A nanobody interface with bacterial arsenate reductase

A tyrosine, flanked by a valine and a proline, lay within the largely helical site examined on the target, a bacterial arsenate reductase (glutaredoxin). The binder was a 116-residue nanobody. All structures and effects on binding were computed rather than measured, and may be mistaken.

Target sequence: MEKMTVYQKPSCSTCRQVLTILREAKAKFETIDYTATPMSATTLRRLIKKLGVSPRDLLRTNEERYKKLELDKKDESDEELIKLMVVYPELIQRPIIEQGDRAILGRPPENVKTLL

Starting nanobody sequence: QLQLVESGGGLVQAGGSMRLSCAASGSISNYAMGWHRQAPGKQRELVAAINGDVTLYDDSVKGRFTISRDNTKNTVYLQMNSLKVEDTAVYYCARIEVFSDDETYWGQGTQVTVSS

A model of the two together, with the target as the first chain:
Amino acid sequence: MEKMTVYQKPSCSTCRQVLTILREAKAKFETIDYTATPMSATTLRRLIKKLGVSPRDLLRTNEERYKKLELDKKDESDEELIKLMVVYPELIQRPIIEQGDRAILGRPPENVKTLL
Amino acid sequence: QLQLVESGGGLVQAGGSMRLSCAASGSISNYAMGWHRQAPGKQRELVAAINGDVTLYDDSVKGRFTISRDNTKNTVYLQMNSLKVEDTAVYYCARIEVFSDDETYWGQGTQVTVSS
């Protein structure tokens, strides 16, 4: 079983719930706190490709930054949204779980079971 | 407490070039940094931002301005080429807070005046 990487913010309750599921399943995983270690554009593009979503689908629309930037009203390109998420990582939906050629969004947390 | 000190502003003819510097009293390597400007009677607006390997620019300056940084010197730069009268403003360096409840750190600003 390939090692999982969990991209997460430690204070996020959904992130903690995913980690609880993984620990109870005795899965082999590591965590990356992307609030402490900035996510690169290369990493974010790789994750989006594996997730099979658009960059817009990965935006946290309830964040004050999303509202301040008026992202609901602007037709930003995929590349601009990626740049915005790298500069403002609070915009990135979390947790993201990467394993081999796959990635999933752990929202709801039970989605991580598809990788077990 | 982080201090940011801008330098390099002044008077320049339209079509000219100018380079602004922002010296930080502490490490900036893991933070988003930005240049903002405030023209008379206008709100302060983001001009350029840098985080990791990603740069963002306001549409009005794309192709003319370049943000960069030297993390070993804790310094951020703004190279401004092909200056226009509309670029006249006080330019502020900032450490951009990327999560809610964080405080943005601002410099005191440096005046850029572009004459026709």
């Amino acid at each position: 079983m390939e090692k999982m990487t969990v991209y997460q913010k430690p204070s996020c309750s959904t992130c903690r719930q995913v980690l609880t599921i993984l620990r109870e399943a005795k899965a082999k995983f590591e965590t990356i706190d992307y609030t402490a270690t900035p996510m690169s554009a290369t990493t974010l593009r790789r994750l989006i490709k594996k997730l099979g979503v658009s960059p817009r689908d990965l935006l946290r629309t309830n964040e004050e930054r999303y509202k301040k930037l008026e992202l609901d009203k602007k037709d930003e390109s995929d590349e601009e949204l990626i740049k915005l998420m790298v500069v403002y990582p609070e915009l990135i939906q979390r947790p993201i779980i990467e394993q081999g050629d796959r990635a999933i969004l752990g929202r709801p947390p039970e989605n991580v079971k598809t990788l077990l | 407490q982080l201090q940011l000190v801008e330098s390099g502003g002044g008077l320049v003819q339209a079509g000219g070039s100018m380079r602004l510097s922002c010296a930080a009293s502490g490490s900036i390597s893991n933070y988003a940094m930005g240049w903002h400007r405030q023209a008379p009677g206008k709100q302060r607006e983001l001009v350029a931002a840098i985080n990791g390997d990603v740069t963002l620019y306001d549409d009005s300056v794309k192709g003319r301005f370049t943000i960069s940084r030297d993390n070993t010197k804790n310094t951020v730069y703004l190279q401004m080429n092909s200056l226009k009268v509309e670029d006249t403003a006080v330019y502020y360096c900032a450490r951009i807070e990327v999560f809610s409840d964080d405080e943005t750190y601002w410099g005191q600003g440096t005046q850029v005046t572009v004459s026709s």

Residues were numbered sequentially along each chain, without an antibody scheme. Initially, binder N51, V54 and L56 in CDR2 covered target K83, L84, V86 and V87. In CDR3, binder I96, V98 and F99 lay along target Y88, P89 and E90, while binder E97 made a backbone hydrogen bond with target R65. Each candidate was built on and compared with the baseline, the best design up to that point.

With V98I, the binder was predicted to hold the target less firmly. Valine had rested against target Y88 and P89, whereas the isoleucine candidate could not be placed reliably, leaving no contacts to interpret.

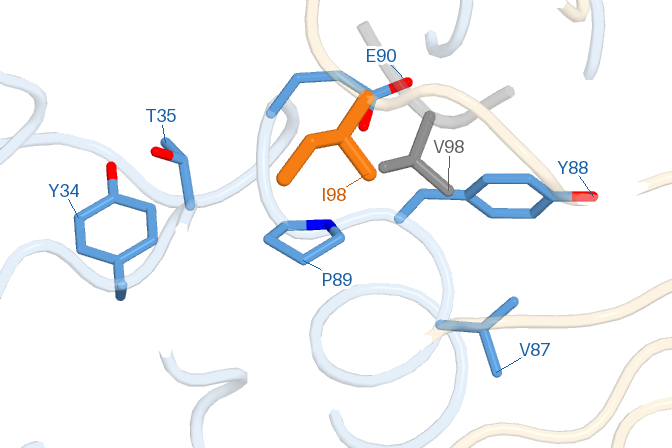
V98I near target Y88, P89 and E90, with the old side chain gray, the new one orange and target residues blue. In every panel, a dashed line is a polar contact in that particular model; the text counts only contacts that most of the models share.

With V98L in place, predicted binding fell. Leucine, also one carbon larger than valine but branched farther from the backbone, likewise gave no dependable pose. Extra hydrophobic bulk seemed unhelpful beside target Y88 and P89, and valine stayed.

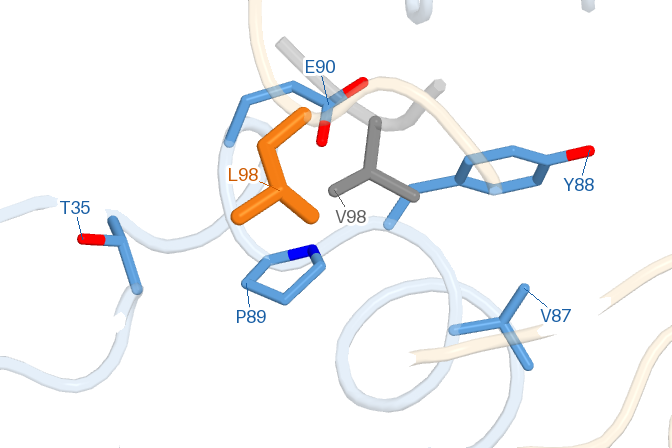
V98L beside target V87, Y88 and P89.

After V98P, the binder was expected to bind far more tightly, and this candidate became the baseline. Proline kept the contact with target P89 but not Y88, and binder N51 stopped touching target V87. Farther along CDR3, binder D101 gained a backbone hydrogen bond with target K68, and binder E103 a salt bridge with target R65. Because its ring restricts the backbone, proline may have set the loop in a shape that suited these partners.

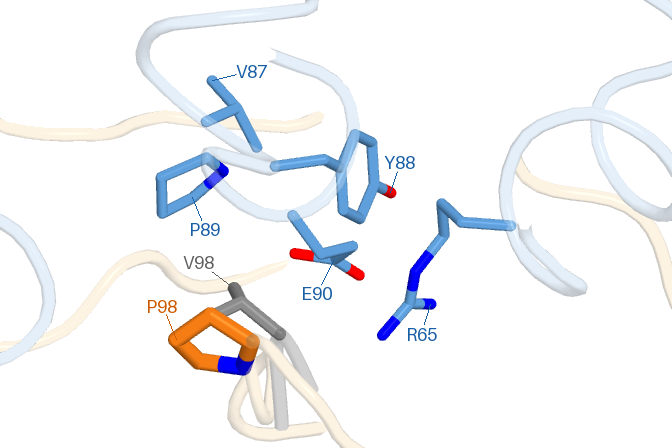
V98P with target R65, Y88 and P89.

Predicted affinity following P98K decreased relative to the new baseline. Lysine still touched target P89 and added a hydrogen bond to the backbone of target T35. That bond apparently could not repay the loss of proline's rigidity, and proline was kept.

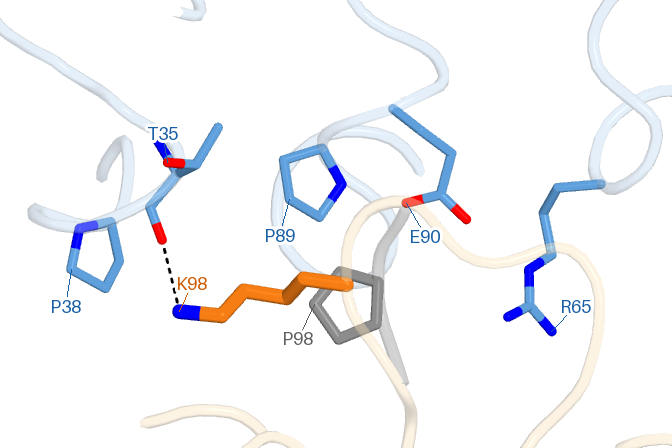
P98K near target T35, P38 and P89.

In the F99L variant, the modelled interaction was greatly weakened. Phenylalanine had nestled among target K9, Y34, T35, P89 and E90. Leucine lost Y34, P89 and the backbone hydrogen bond with E90, while binder E97 lost its bond with target R65. The smaller side chain probably could not span the surface covered by the flat ring, which was retained.

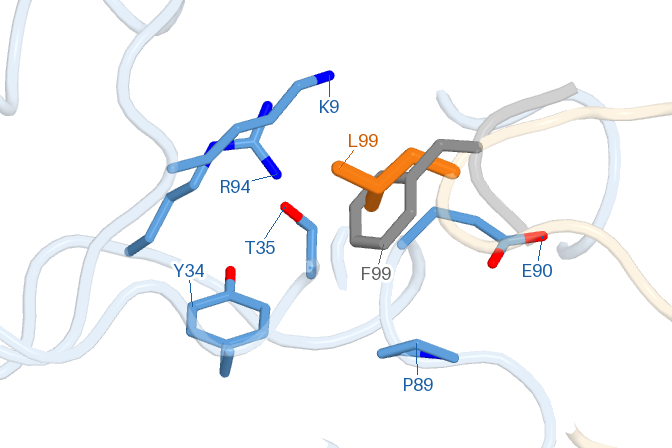
F99L among target K9, Y34, T35, P89 and E90.

With A49D, the binder was predicted to hold the target much less firmly. This CDR2 alanine had touched target V87, and aspartate left the complex without a reliable arrangement. Burying a charge against a hydrophobic side chain is costly, a plausible reason for the result. Alanine remained.

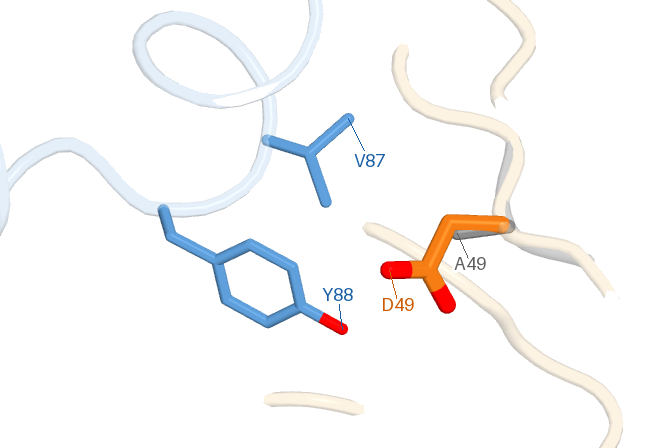
A49D laid onto the earlier design's pose, beside target V87 and Y88.

With L56V in place, computed binding rose, and the edit was carried forward. In the baseline, this CDR2 leucine had contacted target K83 and L84; valine kept both and added V87. The shorter, beta-branched side chain may have fitted more closely against the helix.

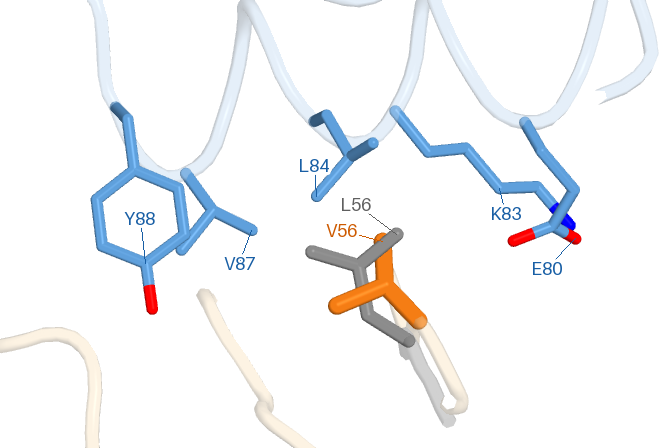
L56V alongside target K83, L84 and V87.

After I96L, the binder was expected to bind far more loosely. Isoleucine had spanned target V87 and Y88, but leucine reached only Y88. The salt bridge from binder D58 to target K74 also disappeared, as did the bond between binder E97 and target R65. Since the two side chains are isomers, branching presumably mattered more than size, and isoleucine was kept.

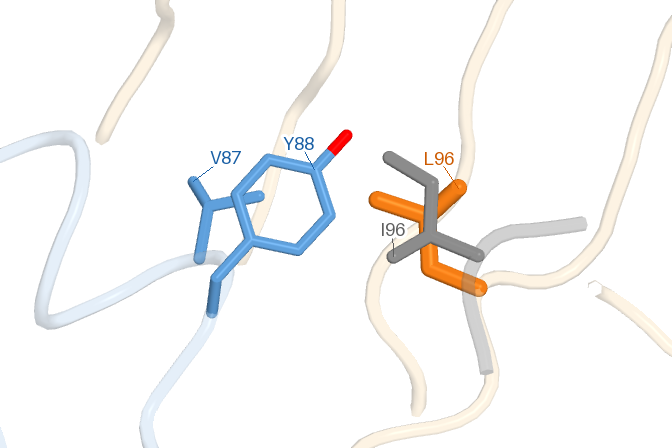
I96L beside target V87 and Y88.

Predicted affinity following P98V, a return to the starting residue, decreased sharply against the baseline. Valine touched target P89 as proline had, but binder I96 lost contact with target V87. This suggested that proline, which stayed, helped position its neighbors.

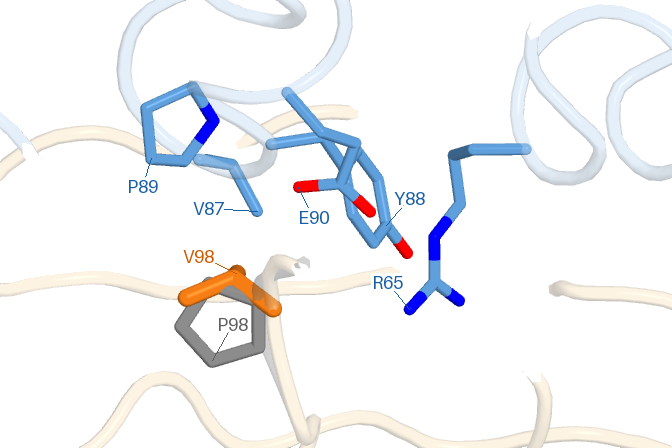
P98V with target V87, Y88 and P89.

In the D58Y variant, the modelled interaction was essentially preserved. This CDR2 position exchanged its salt bridge with target K74 for a hydrogen bond to the backbone of target L69 and packing against target L69, L71, K74, E76 and L84. Binder V56 meanwhile lost target V87. Gains and losses seemingly cancelled, and the baseline kept aspartate.

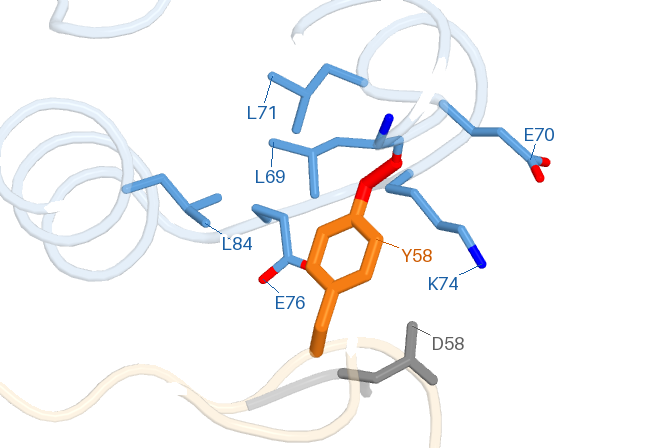
D58Y among target L69, L71, K74, E76 and L84.

With P98S, the binder was predicted to hold the target far less firmly. Serine maintained the contact with target P89, yet binder I96 again parted from target V87. A small side chain evidently did not substitute for the ring, and the baseline stood.

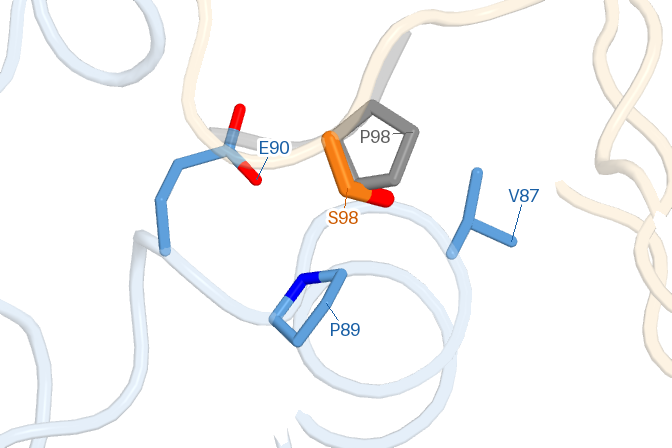
P98S near target V87, P89 and E90.

With N51K in place, predicted binding rose, and lysine entered the baseline. Like asparagine, it hydrogen-bonded to the backbone of target V86 and touched target V87, but it also lay against V86. Its long methylene chain probably suited these two valines while its amine supplied the hydrogen bond.

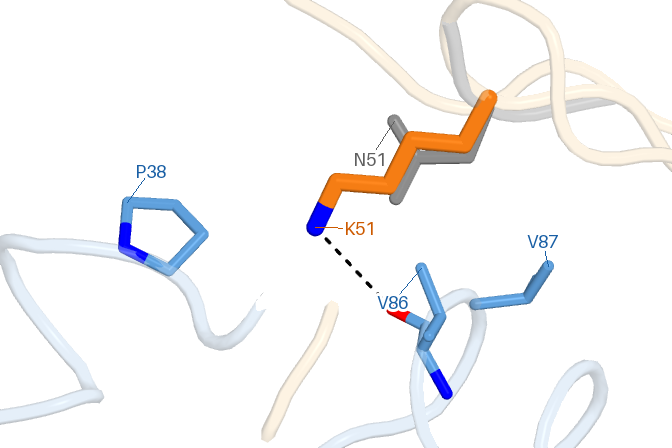
N51K beside target P38, V86 and V87.

After E103P, the binder was expected to bind much more loosely. Glutamate's salt bridge with target R65 vanished, and proline found no lasting partner. Binder D101 and D102 also lost their bonds with target K68, and binder D58 its bridge to target K74. Both the missing charge and an altered loop could have contributed. Glutamate was retained.

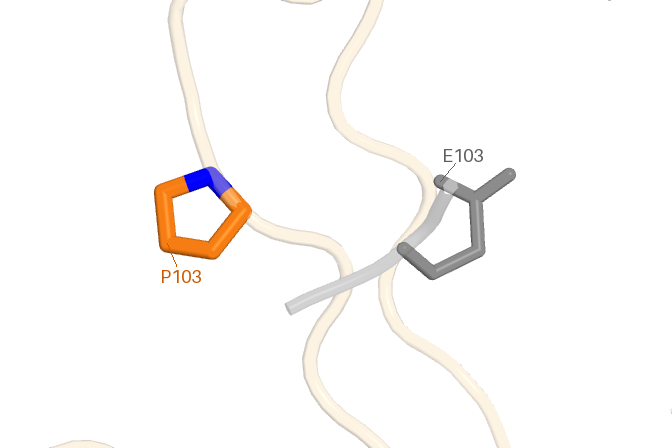
E103P, with the old binder laid onto the new pose and no target residue near enough to draw.

Computed affinity following P98Y decreased steeply from the baseline. Tyrosine met target P89 just as proline had, so the contacts did not explain the drop. Lost backbone restraint remained a plausible cause, and the edit was set aside.

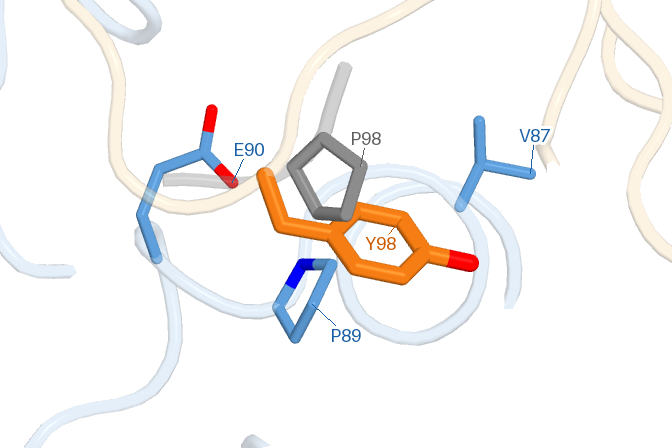
P98Y with target V87, P89 and E90.

In the D102L variant, the predicted interaction was roughly preserved. Aspartate had formed a salt bridge with target K68, which leucine only grazed, and binder D101 lost contact with target E64. The bridge may have contributed little, as is common where water competes for charges. The baseline was unchanged.

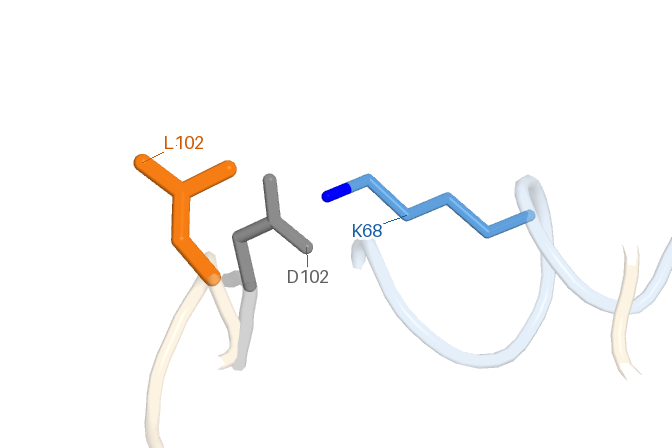
D102L beside target K68.

With F99Y, the modelled binder held the target far less firmly. Tyrosine kept most of phenylalanine's contacts but lost target Y34, and binder D102 lost its bridge to target K68. The added hydroxyl may have been hard to accommodate; like leucine, tyrosine missed Y34. Phenylalanine stayed.

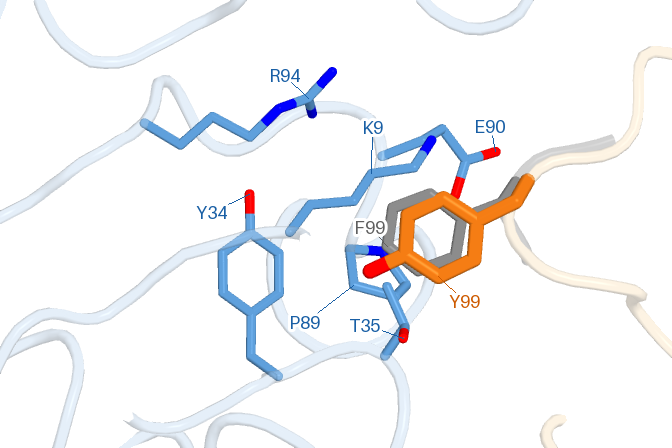
F99Y among target K9, Y34, T35, P89 and E90.

With V54I in place, predicted binding stayed about level. Valine had touched target K83 and V86, whereas isoleucine touched only K83. This CDR2 position apparently tolerated an extra carbon without benefiting from it, so valine remained.

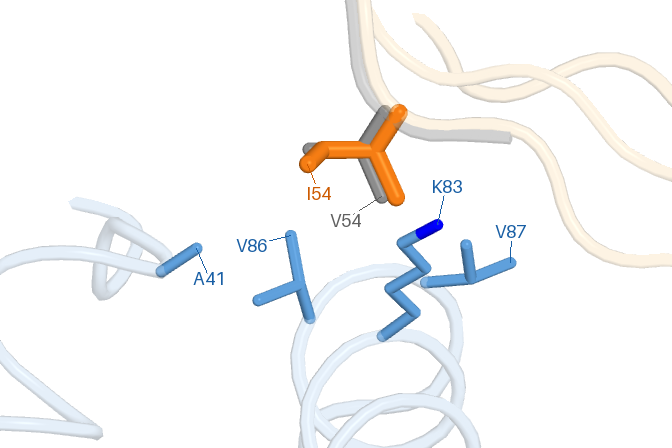
V54I near target A41, K83 and V86.

After E97P, the binder was expected to bind far more loosely. Proline, which has no amide hydrogen, lost the backbone bond with target R65 and made no persistent contact. Backbone bonding with target E90 shifted from binder F99 to P98 and S100, and binder K51 lost both its bond and its packing with target V86. A second proline seemed to rearrange the loop unfavorably and was not adopted.

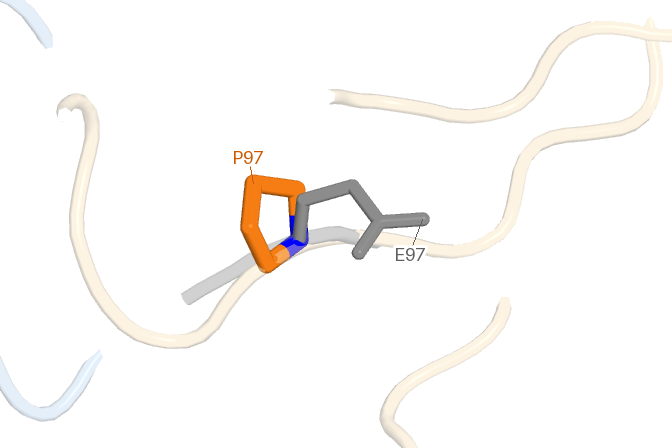
E97P, with no target residue within drawing distance.

Predicted affinity following V54Y decreased relative to the baseline. Tyrosine kept target V86 and reached target A41, touching it and bonding to its backbone, but gave up target K83. Binder D101 also lost target E64. Valine and isoleucine had both contacted K83, suggesting that this contact was worth more than the longer reach. Valine was kept.

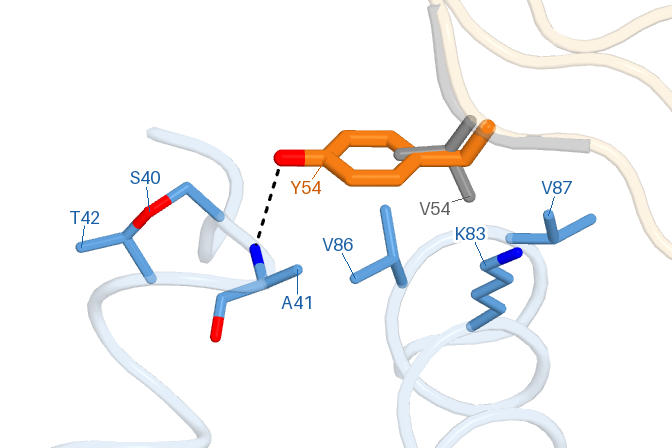
V54Y near target A41, K83 and V86.

The best design overall combined V98P, L56V and N51K. It was predicted to bind far better than the start, with a confidently modelled interface.

Final nanobody sequence: QLQLVESGGGLVQAGGSMRLSCAASGSISNYAMGWHRQAPGKQRELVAAIKGDVTVYDDSVKGRFTISRDNTKNTVYLQMNSLKVEDTAVYYCARIEPFSDDETYWGQGTQVTVSS

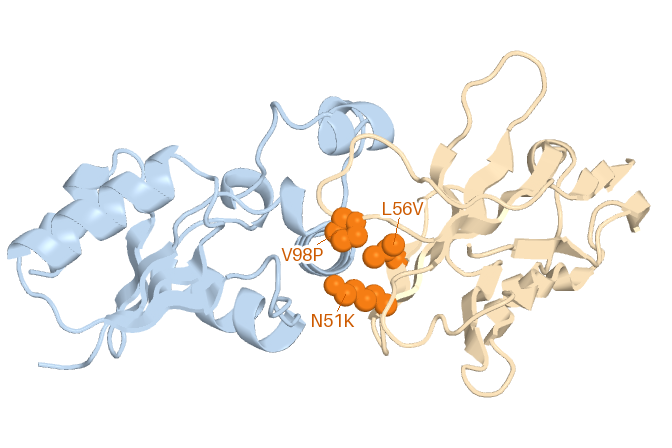
The final complex, with the target pale blue, the binder pale orange and side chains differing from the start as orange spheres.

Taken together, the predictions favored a closely fitted CDR3 across target V87 to E90. This meant isoleucine at binder position 96, proline at 98, probably for loop shape, and phenylalanine at 99, whose ring also reached target K9, Y34 and T35. In CDR2, they favored compact hydrophobic residues against the target helix from K83 to V87, with alanine at binder position 49, valine or isoleucine at 54 and valine at 56, alongside lysine at 51. Around this core, binder E103 paired with target R65, and binder framework K62, which was never varied, with target E76 and E80. The acids at binder positions 58 and 102 appeared replaceable.

The predictions disfavored every tested alternative to proline at binder position 98, but also proline at 97 or 103. They likewise argued against aspartate at 49, tyrosine at 54, and even the conservative changes of leucine at 96 and leucine or tyrosine at 99.